The target is acylphosphatase from Thermogymnomonas acidicola: MGMKSYRVRFFGRVQGVNFRRSTADMARRLGVRGWVMNMPDGSVEALLQGPEERVRELVDYCRTSIRLASVTRVQLEEVEAEEFMDFTVRL

The starting binder is a nanobody, numbered sequentially along its chain: EVQLQASGGGLVQPGGSLRLSCAASGIILSDASFSWYRQAPGKQREVVATIRTSGKAIYQDSVEGRFTISRDMAKNTVYLQMNSLKPEDTAVYFCNALRLGERGNEYWGQGTQVTVSS

Folding the sequences together gives this model.
């Protein structure tokens, strides 16, 4: 019990820098489900589903540890979502 | 309601040290990840260090080994100890908190200027 869903938007230099792939790889290692995609305004949006502690770890990874990326701001909200079975990169 | 007050900036010679403080109110340190960001003139704001709710610290490559993020739970305060400062560390430094949950949000403190010049 502890599964939660968060919609997160990452701003900054986050497209064209392996951000989505790095996010997906770490999400799978952490057992976080959902998706990540580039947005038309240059930001990256993700839906992150899992235990709050694991989602928090993933968000912190994305903000701090993707070498070519630079996250300048984050928007985050908890949402209701259907259950996902995996983590996918959406194009 | 949530306020982050950053302090401790100043002018220092290369090789010197400074300690930044971020006093938090309206939020408990165990409920959020706290980060220090910096922004040099004409540059995008960048994260330099994060301390997770667990207390685990993460650093940008350029400051690893020189900067230490820590927290004092009793004082509800996050610190950035900056050693071996270089001119390249000159920037305005900002404290940031990211809280998850129903009241999740990102919070920013005012900046504190750090200037490293010979």
């Amino acid at each position: 019990m502890g599964m939660k869903s968060y919609r997160v938007r990452f701003f900054g230099r986050v497209q064209g820098v392996n951000f989505r792939r790095s996010t997906a790889d770490m999400a799978r290692r952490l057992g976080v489900r959902g998706w990540v995609m580039n947005m038309p305004d240059g930001s990256v949006e993700a839906l992150l589903q899992g235990p709050e502690e694991r989602v928090r770890e993933l968000v912190d990874y994305c903000r701090t540890s993707i070498r070519l990326a630079s996250v300048t701001r984050v928007q985050l909200e908890e949402v209701e979502a259907e259950e996902f079975m995996d983590f996918t990169v959406r194009l | 309601e949530v306020q982050l007050q950053a302090s401790g900036g100043g002018l220092v010679q290369p090789g010197g040290s400074l300690r930044l403080s971020c006093a938090a109110s309206g939020i408990i340190l165990s409920d959020a990840s706290f980060s220090w960001y910096r922004q040099a003139p004409g540059k995008q704001r960048e994260v330099v260090a994060t301390i997770r709710t667990s207390g685990k610290a993460i650093y940008q490559d350029s400051v690893e080994g020189r900067f230490t993020i820590s927290r004092d739970m009793a004082k509800n305060t996050v610190y950035l100890q900056m050693n071996s400062l270089k001119p390249e560390d000159t920037a305005v430094y900002f404290c940031n908190a990211l809280r998850l949950g129903e009241r999740g949000n990102e919070y920013w403190g005012q900046g504190t200027q750090v200037t490293v010049s010979s």

All structures and binding effects here are model predictions, and experiments might show something different.

## Design 1

What does N96D+L98M+E106Y, in the nanobody's CDR3, do to binding?

Result: The combination is predicted to be deleterious. Originally, binder N96 hydrogen-bonds to target R63, L98 packs against target V59 and R63, and E106 lies against target R73 and V74, hydrogen-bonding to the V74 backbone. The variant has no reliable pose, and no one mutation can be blamed. The starting nanobody remains the current lead.

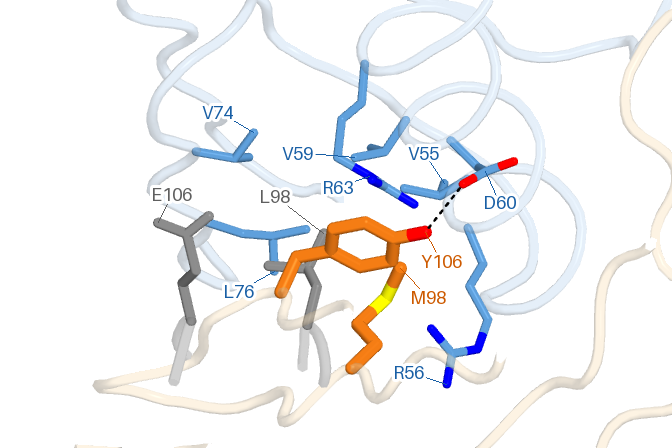
E106Y and L98M near target V59, R63 and V74, with old side chains gray, new ones orange and target residues blue. These views use one predicted model apiece and draw its polar contacts as dashes; some don't hold up in repeat predictions, and the text doesn't count them.

## Design 2

How does T53V in CDR2 fare?

Result: It is predicted to be neutral and is not kept. Threonine both packs against and hydrogen-bonds to target R56. Valine, similar in shape but lacking the hydroxyl, retains only the packing, suggesting that this hydrogen bond contributes little.

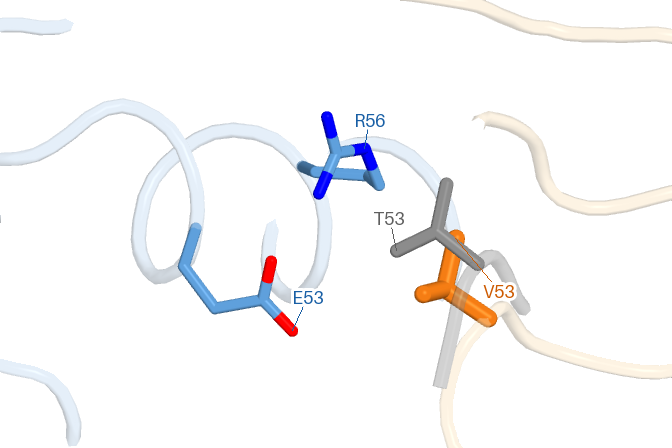
T53V with target E53 and R56.

## Design 3

What follows from G104P in CDR3?

Result: A deleterious effect is predicted, so the current lead stands. Glycine only grazes target L76, and the variant cannot be placed with confidence. Proline's ring may restrict the backbone in a way this loop cannot accommodate.

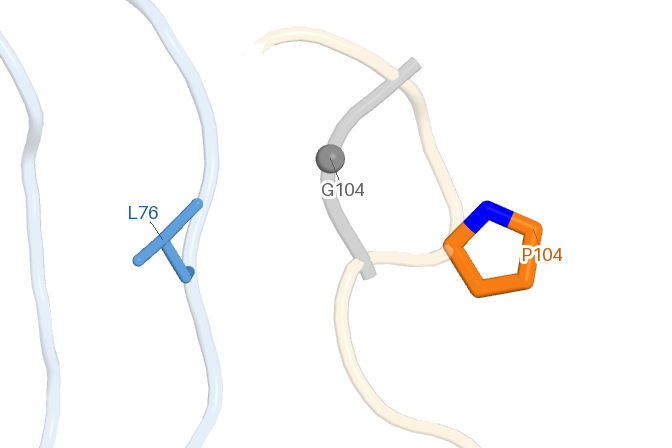
G104P, overlaid on the earlier pose, with target L76.

## Design 4

How does S35Q+L98D+L100R, spanning CDR1 and CDR3, compare with the current lead?

Result: It is predicted to be strongly deleterious and is dropped, with no dependable pose. Binder S35 normally hydrogen-bonds to target R63, while L100 nestles among target Y6, E52, V55, R56 and L76. Replacing two packed leucines with charged residues is plausibly costly, though S35Q may contribute too.

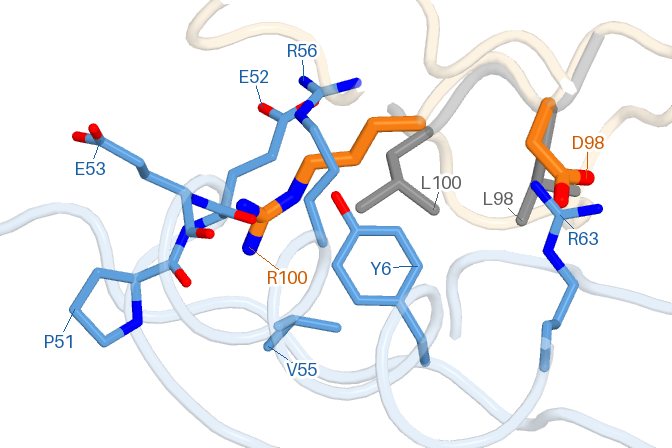
L100R and L98D, overlaid on the earlier pose, near target Y6, R56 and R63.

## Design 5

What is the effect of L98V+L100F+G101K in CDR3?

Result: This set is predicted to be strongly deleterious and is discarded. It alters both packing leucines and binder G101, whose backbone hydrogen-bonds to target Y6. No convincing complex emerges, and the individual effects cannot be separated.

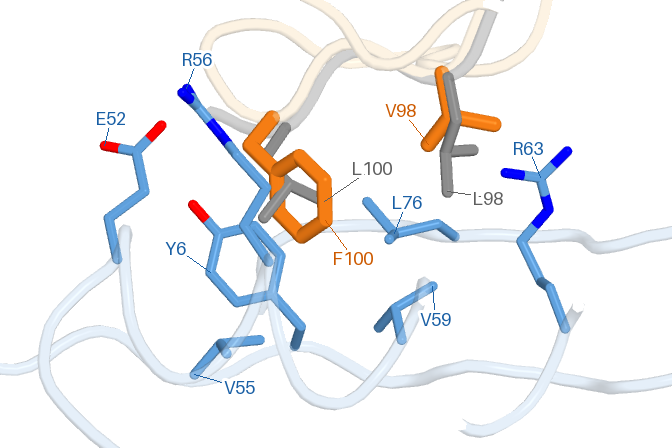
L100F and L98V near target Y6, V55, V59 and L76.

## Design 6

What happens with S35G in CDR1?

Result: The prediction is strongly deleterious, and serine stays. Glycine removes the hydroxyl that bonds to target R63 and may also loosen the binder's local backbone. Without a trustworthy pose, either explanation is tentative.

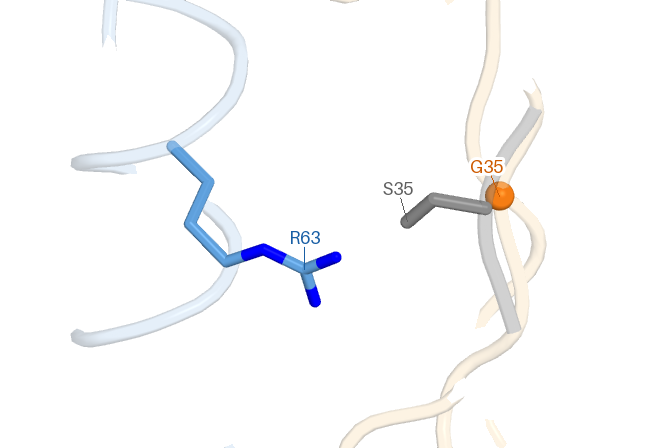
S35G with target R63.

## Design 7

How does S35D fare at the same position?

Result: It too is predicted to be strongly deleterious and is set aside. Aspartate could in principle pair with target R63, yet the complex is no longer confidently modelled. The site may need a small, uncharged polar side chain.

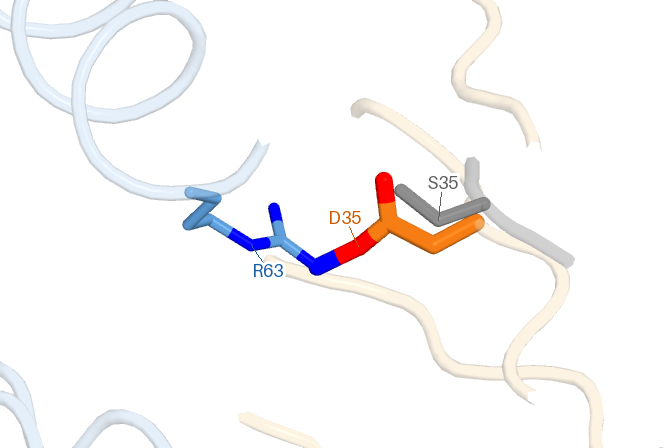
S35D with target R63.

## Design 8

What does L98S+E106R do in CDR3?

Result: The pair is predicted to be strongly deleterious, leaving the current lead unchanged. Serine offers less nonpolar surface to target V59, and arginine brings positive charge near target R63 and R73. Either could hurt, but the pose is too uncertain to tell.

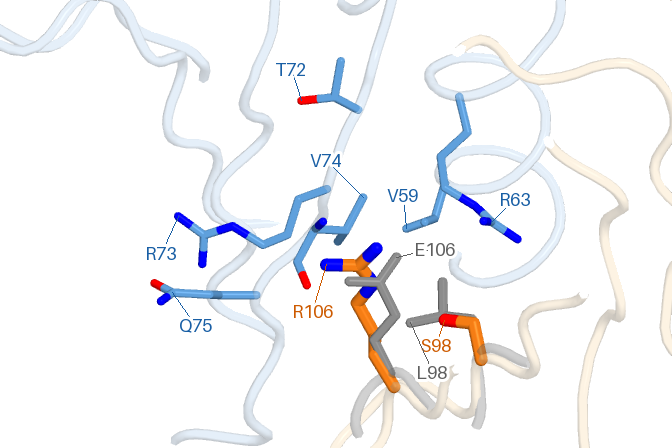
E106R and L98S, overlaid on the earlier pose, near target V59, R63 and R73.

## Design 9

How does L98I+L100V in CDR3 compare?

Result: A strongly deleterious effect is predicted, and neither mutation is kept. Both positions stay hydrophobic, yet no reliable pose is found. Side chains that branch close to the backbone may fit target V55, V59 and L76 less well than the leucines do.

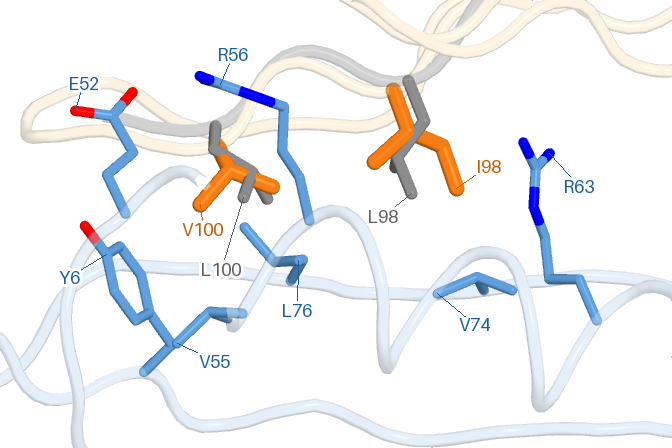
L100V and L98I near target V55, R63 and L76.

## Design 10

What does L100F do alone?

Result: It is predicted to be beneficial and becomes the current lead. Phenylalanine keeps leucine's packing against target Y6, V55, R56 and L76, and trades E52 for V59. The larger ring probably fills this mostly hydrophobic patch between helix and strands more fully. This points to L98V, G101K or the combination as the problem in design 5.

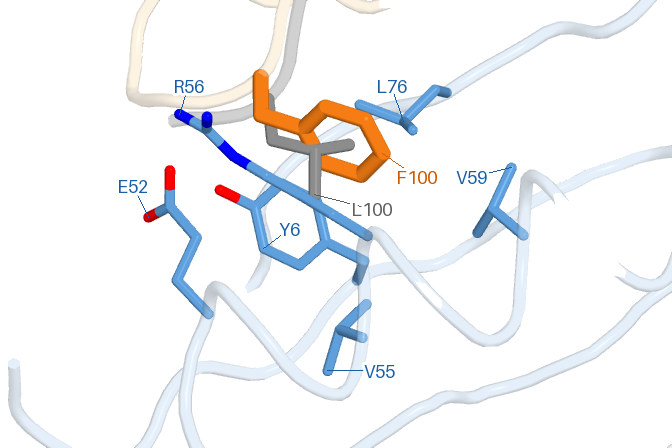
L100F among target Y6, V55, R56, V59 and L76.

## Design 11

What is the effect of adding S33T in CDR1?

Result: This mutation is predicted to be beneficial and joins the current lead. Threonine preserves serine's hydrogen bond to target D60 and adds packing against it, presumably through its extra methyl group. Elsewhere, binder E106 gains a salt bridge with target R63, while L98 loses contact with target L76. Binder S35 stops bonding to R63, so that bond alone may not explain designs 6 and 7.

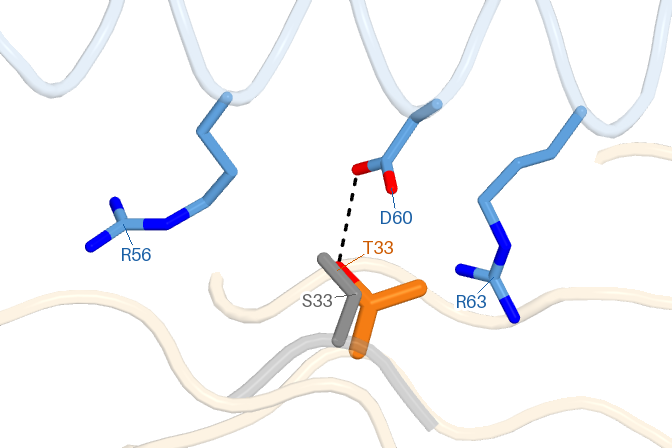
S33T with target R56, D60 and R63.

## Design 12

How does I58L+L98V+G101S, across CDR2 and CDR3, fare?

Result: Together they are predicted to be strongly deleterious and are dropped. In the current lead, binder I58 only brushes target T64 and S65, L98 packs against target R63 and V74, and G101's backbone bonds to target Y6. The variant's pose is unreliable. As in design 5, positions 98 and 101 change together, so neither can be singled out.

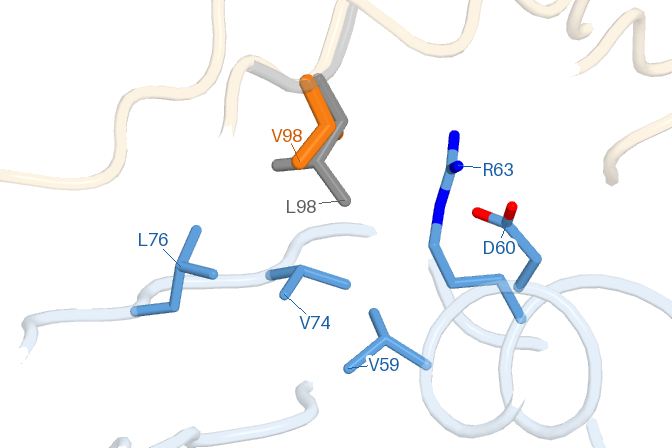
L98V near target V59, R63 and V74.

## Design 13

What follows from L29V+T53K in CDR1 and CDR2?

Result: The pair is predicted to be beneficial, giving a new current lead. Binder position 29 has no lasting target contact before or after. Lysine packs against target R56, which threonine by now only skims, but it brings like charges together, and binder R52 loses its salt bridge to target E57. These contacts do not clearly explain the gain.

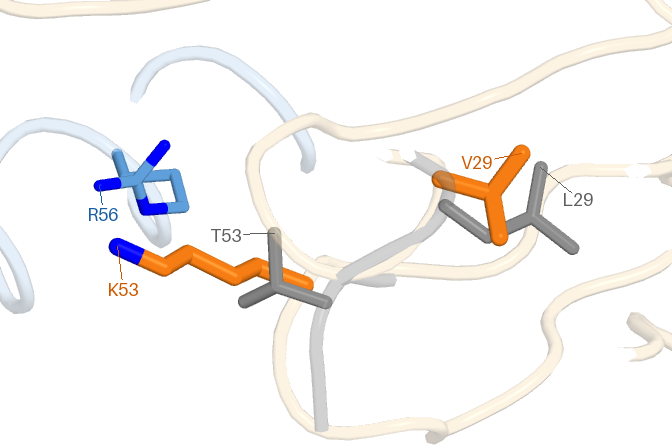
T53K and L29V with target R56.

## Design 14

What does R52K+A57T do in CDR2?

Result: A beneficial effect is predicted, and both mutations are carried forward. Binder R52 packs against and forms a salt bridge with target D60, whereas lysine pairs with target E57. Binder position 57 has no stable target contact either way, while I58 gains packing against target T64. The loop may sit better on the helix, though neither mutation is tested alone.

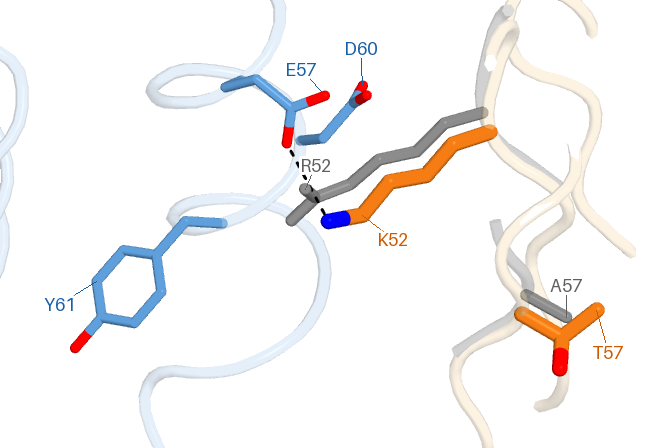
R52K and A57T near target E57, D60 and Y61.

## Design 15

How does K52S+G104T, in CDR2 and CDR3, compare?

Result: It is predicted to be strongly deleterious, so the current lead holds. Serine gives up the salt bridge to target E57 and scarcely reaches target D60. Threonine makes no consistent target contact, although binder N105 now packs against target L76. The lost charge pair is a likely cause, but G104T may share the blame.

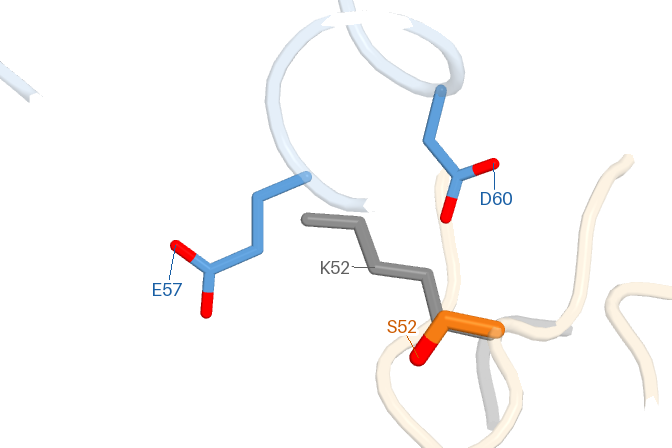
K52S with target E57 and D60.

## Design 16

What happens with L98Y+F100W in CDR3?

Result: These mutations are predicted to be strongly deleterious and are not kept. Tryptophan retains phenylalanine's contacts and adds a hydrogen bond to target E52, while tyrosine keeps target R63 but loses V74. Binder framework residues Y37 and V47 gain contacts around target S70 to T72, but T33 loses target D60 and Q44 loses target T72. The larger side chains may push the nanobody into a less favorable position.

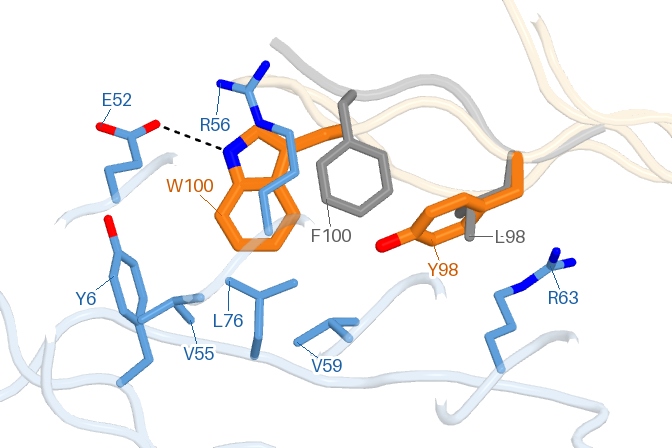
F100W and L98Y near target Y6, E52 and R63, with the old binder overlaid on the new pose.

## Design 17

What is the effect of R103L+G104L+N105G in CDR3?

Result: The trio is predicted to be beneficial and becomes the current lead. Where glycine only grazed target L76, binder L104 packs against target Y6, L76, E77 and E78. Position 103 still has no persistent contact, G105 lightly touches L76, and L98 trades target V74 for V59. Leucine's coverage of the strands is a plausible source of the gain, perhaps helped by the flexible glycine beside it, but no mutation is isolated.

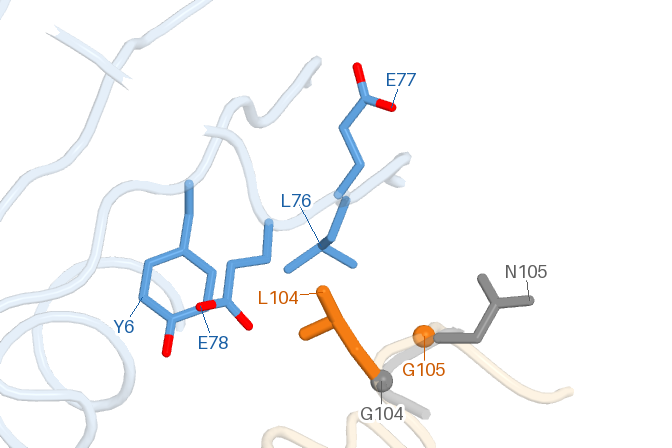
G104L and N105G with target Y6, L76, E77 and E78.

## Design 18

How does N96F+L98Y in CDR3 fare?

Result: The prediction is strongly deleterious, with no credible pose, and the pair is dropped. Phenylalanine cannot make asparagine's hydrogen bond to target R63, and tyrosine replaces a leucine fitted against target V59, R63 and L76. The two rings may crowd the space around R63.

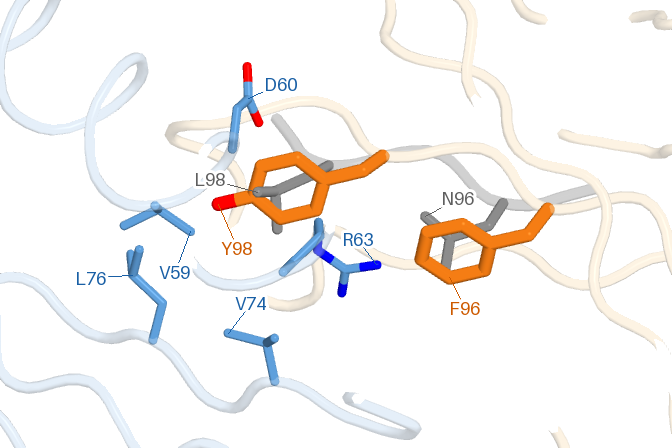
L98Y and N96F near target V59, R63 and L76.

## Design 19

What does G101D do in CDR3?

Result: It is predicted to be deleterious, and glycine stays. Both residues make only glancing contact with target E52, so the contacts do not explain the loss. Repulsion from E52 or strain in the loop is possible.

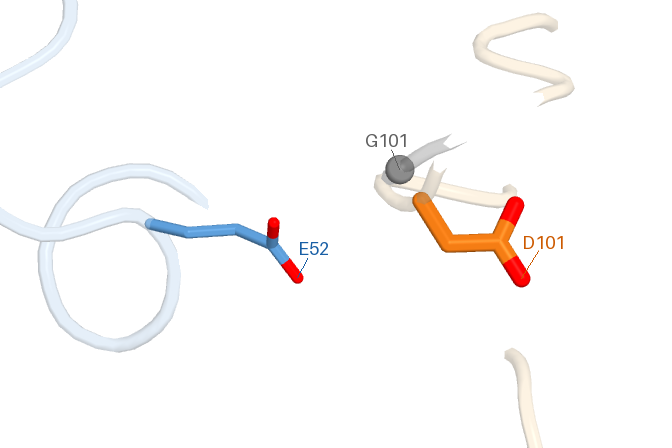
G101D with target E52.

## What the target favors

The best design overall is design 17, which carries L29V+S33T+R52K+T53K+A57T+L100F+R103L+G104L+N105G. Its interface is confidently modelled, and it is predicted to bind far better than the starting nanobody.

Its sequence is: EVQLQASGGGLVQPGGSLRLSCAASGIIVSDATFSWYRQAPGKQREVVATIKKSGKTIYQDSVEGRFTISRDMAKNTVYLQMNSLKPEDTAVYFCNALRFGELLGEYWGQGTQVTVSS

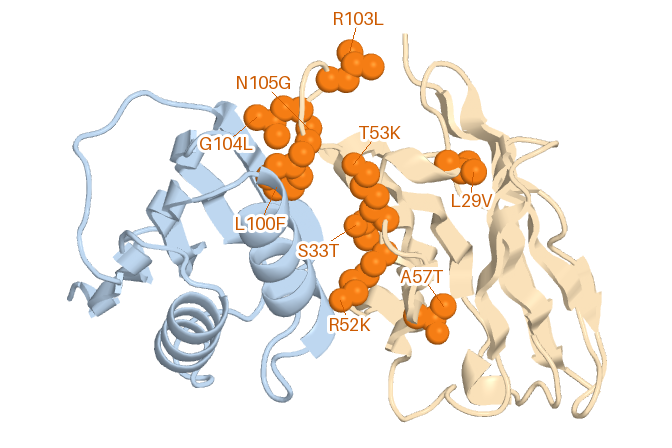
The final complex, with the target pale blue, the binder pale orange and side chains that differ from the start as orange spheres.

The predictions favor well-fitted hydrophobic side chains in CDR3: phenylalanine at 100 against target Y6, V55, V59 and L76, leucine at 104 over the neighboring strands, and leucine at 98. Every design that replaces L98 fares worse, though always with other mutations present.

Around target R63, the favored design retains binder Y37 and N96 for hydrogen bonds and E106 for a salt bridge, with serine at 35. Along the same helix, the predictions favor threonine at binder position 33 against target D60 and a positive side chain at 52 to pair with target E57.

They disfavor glycine or aspartate at 35, aspartate at 101 and proline at 104, as well as combinations that put charges at 98 and 100 or tyrosine at 98.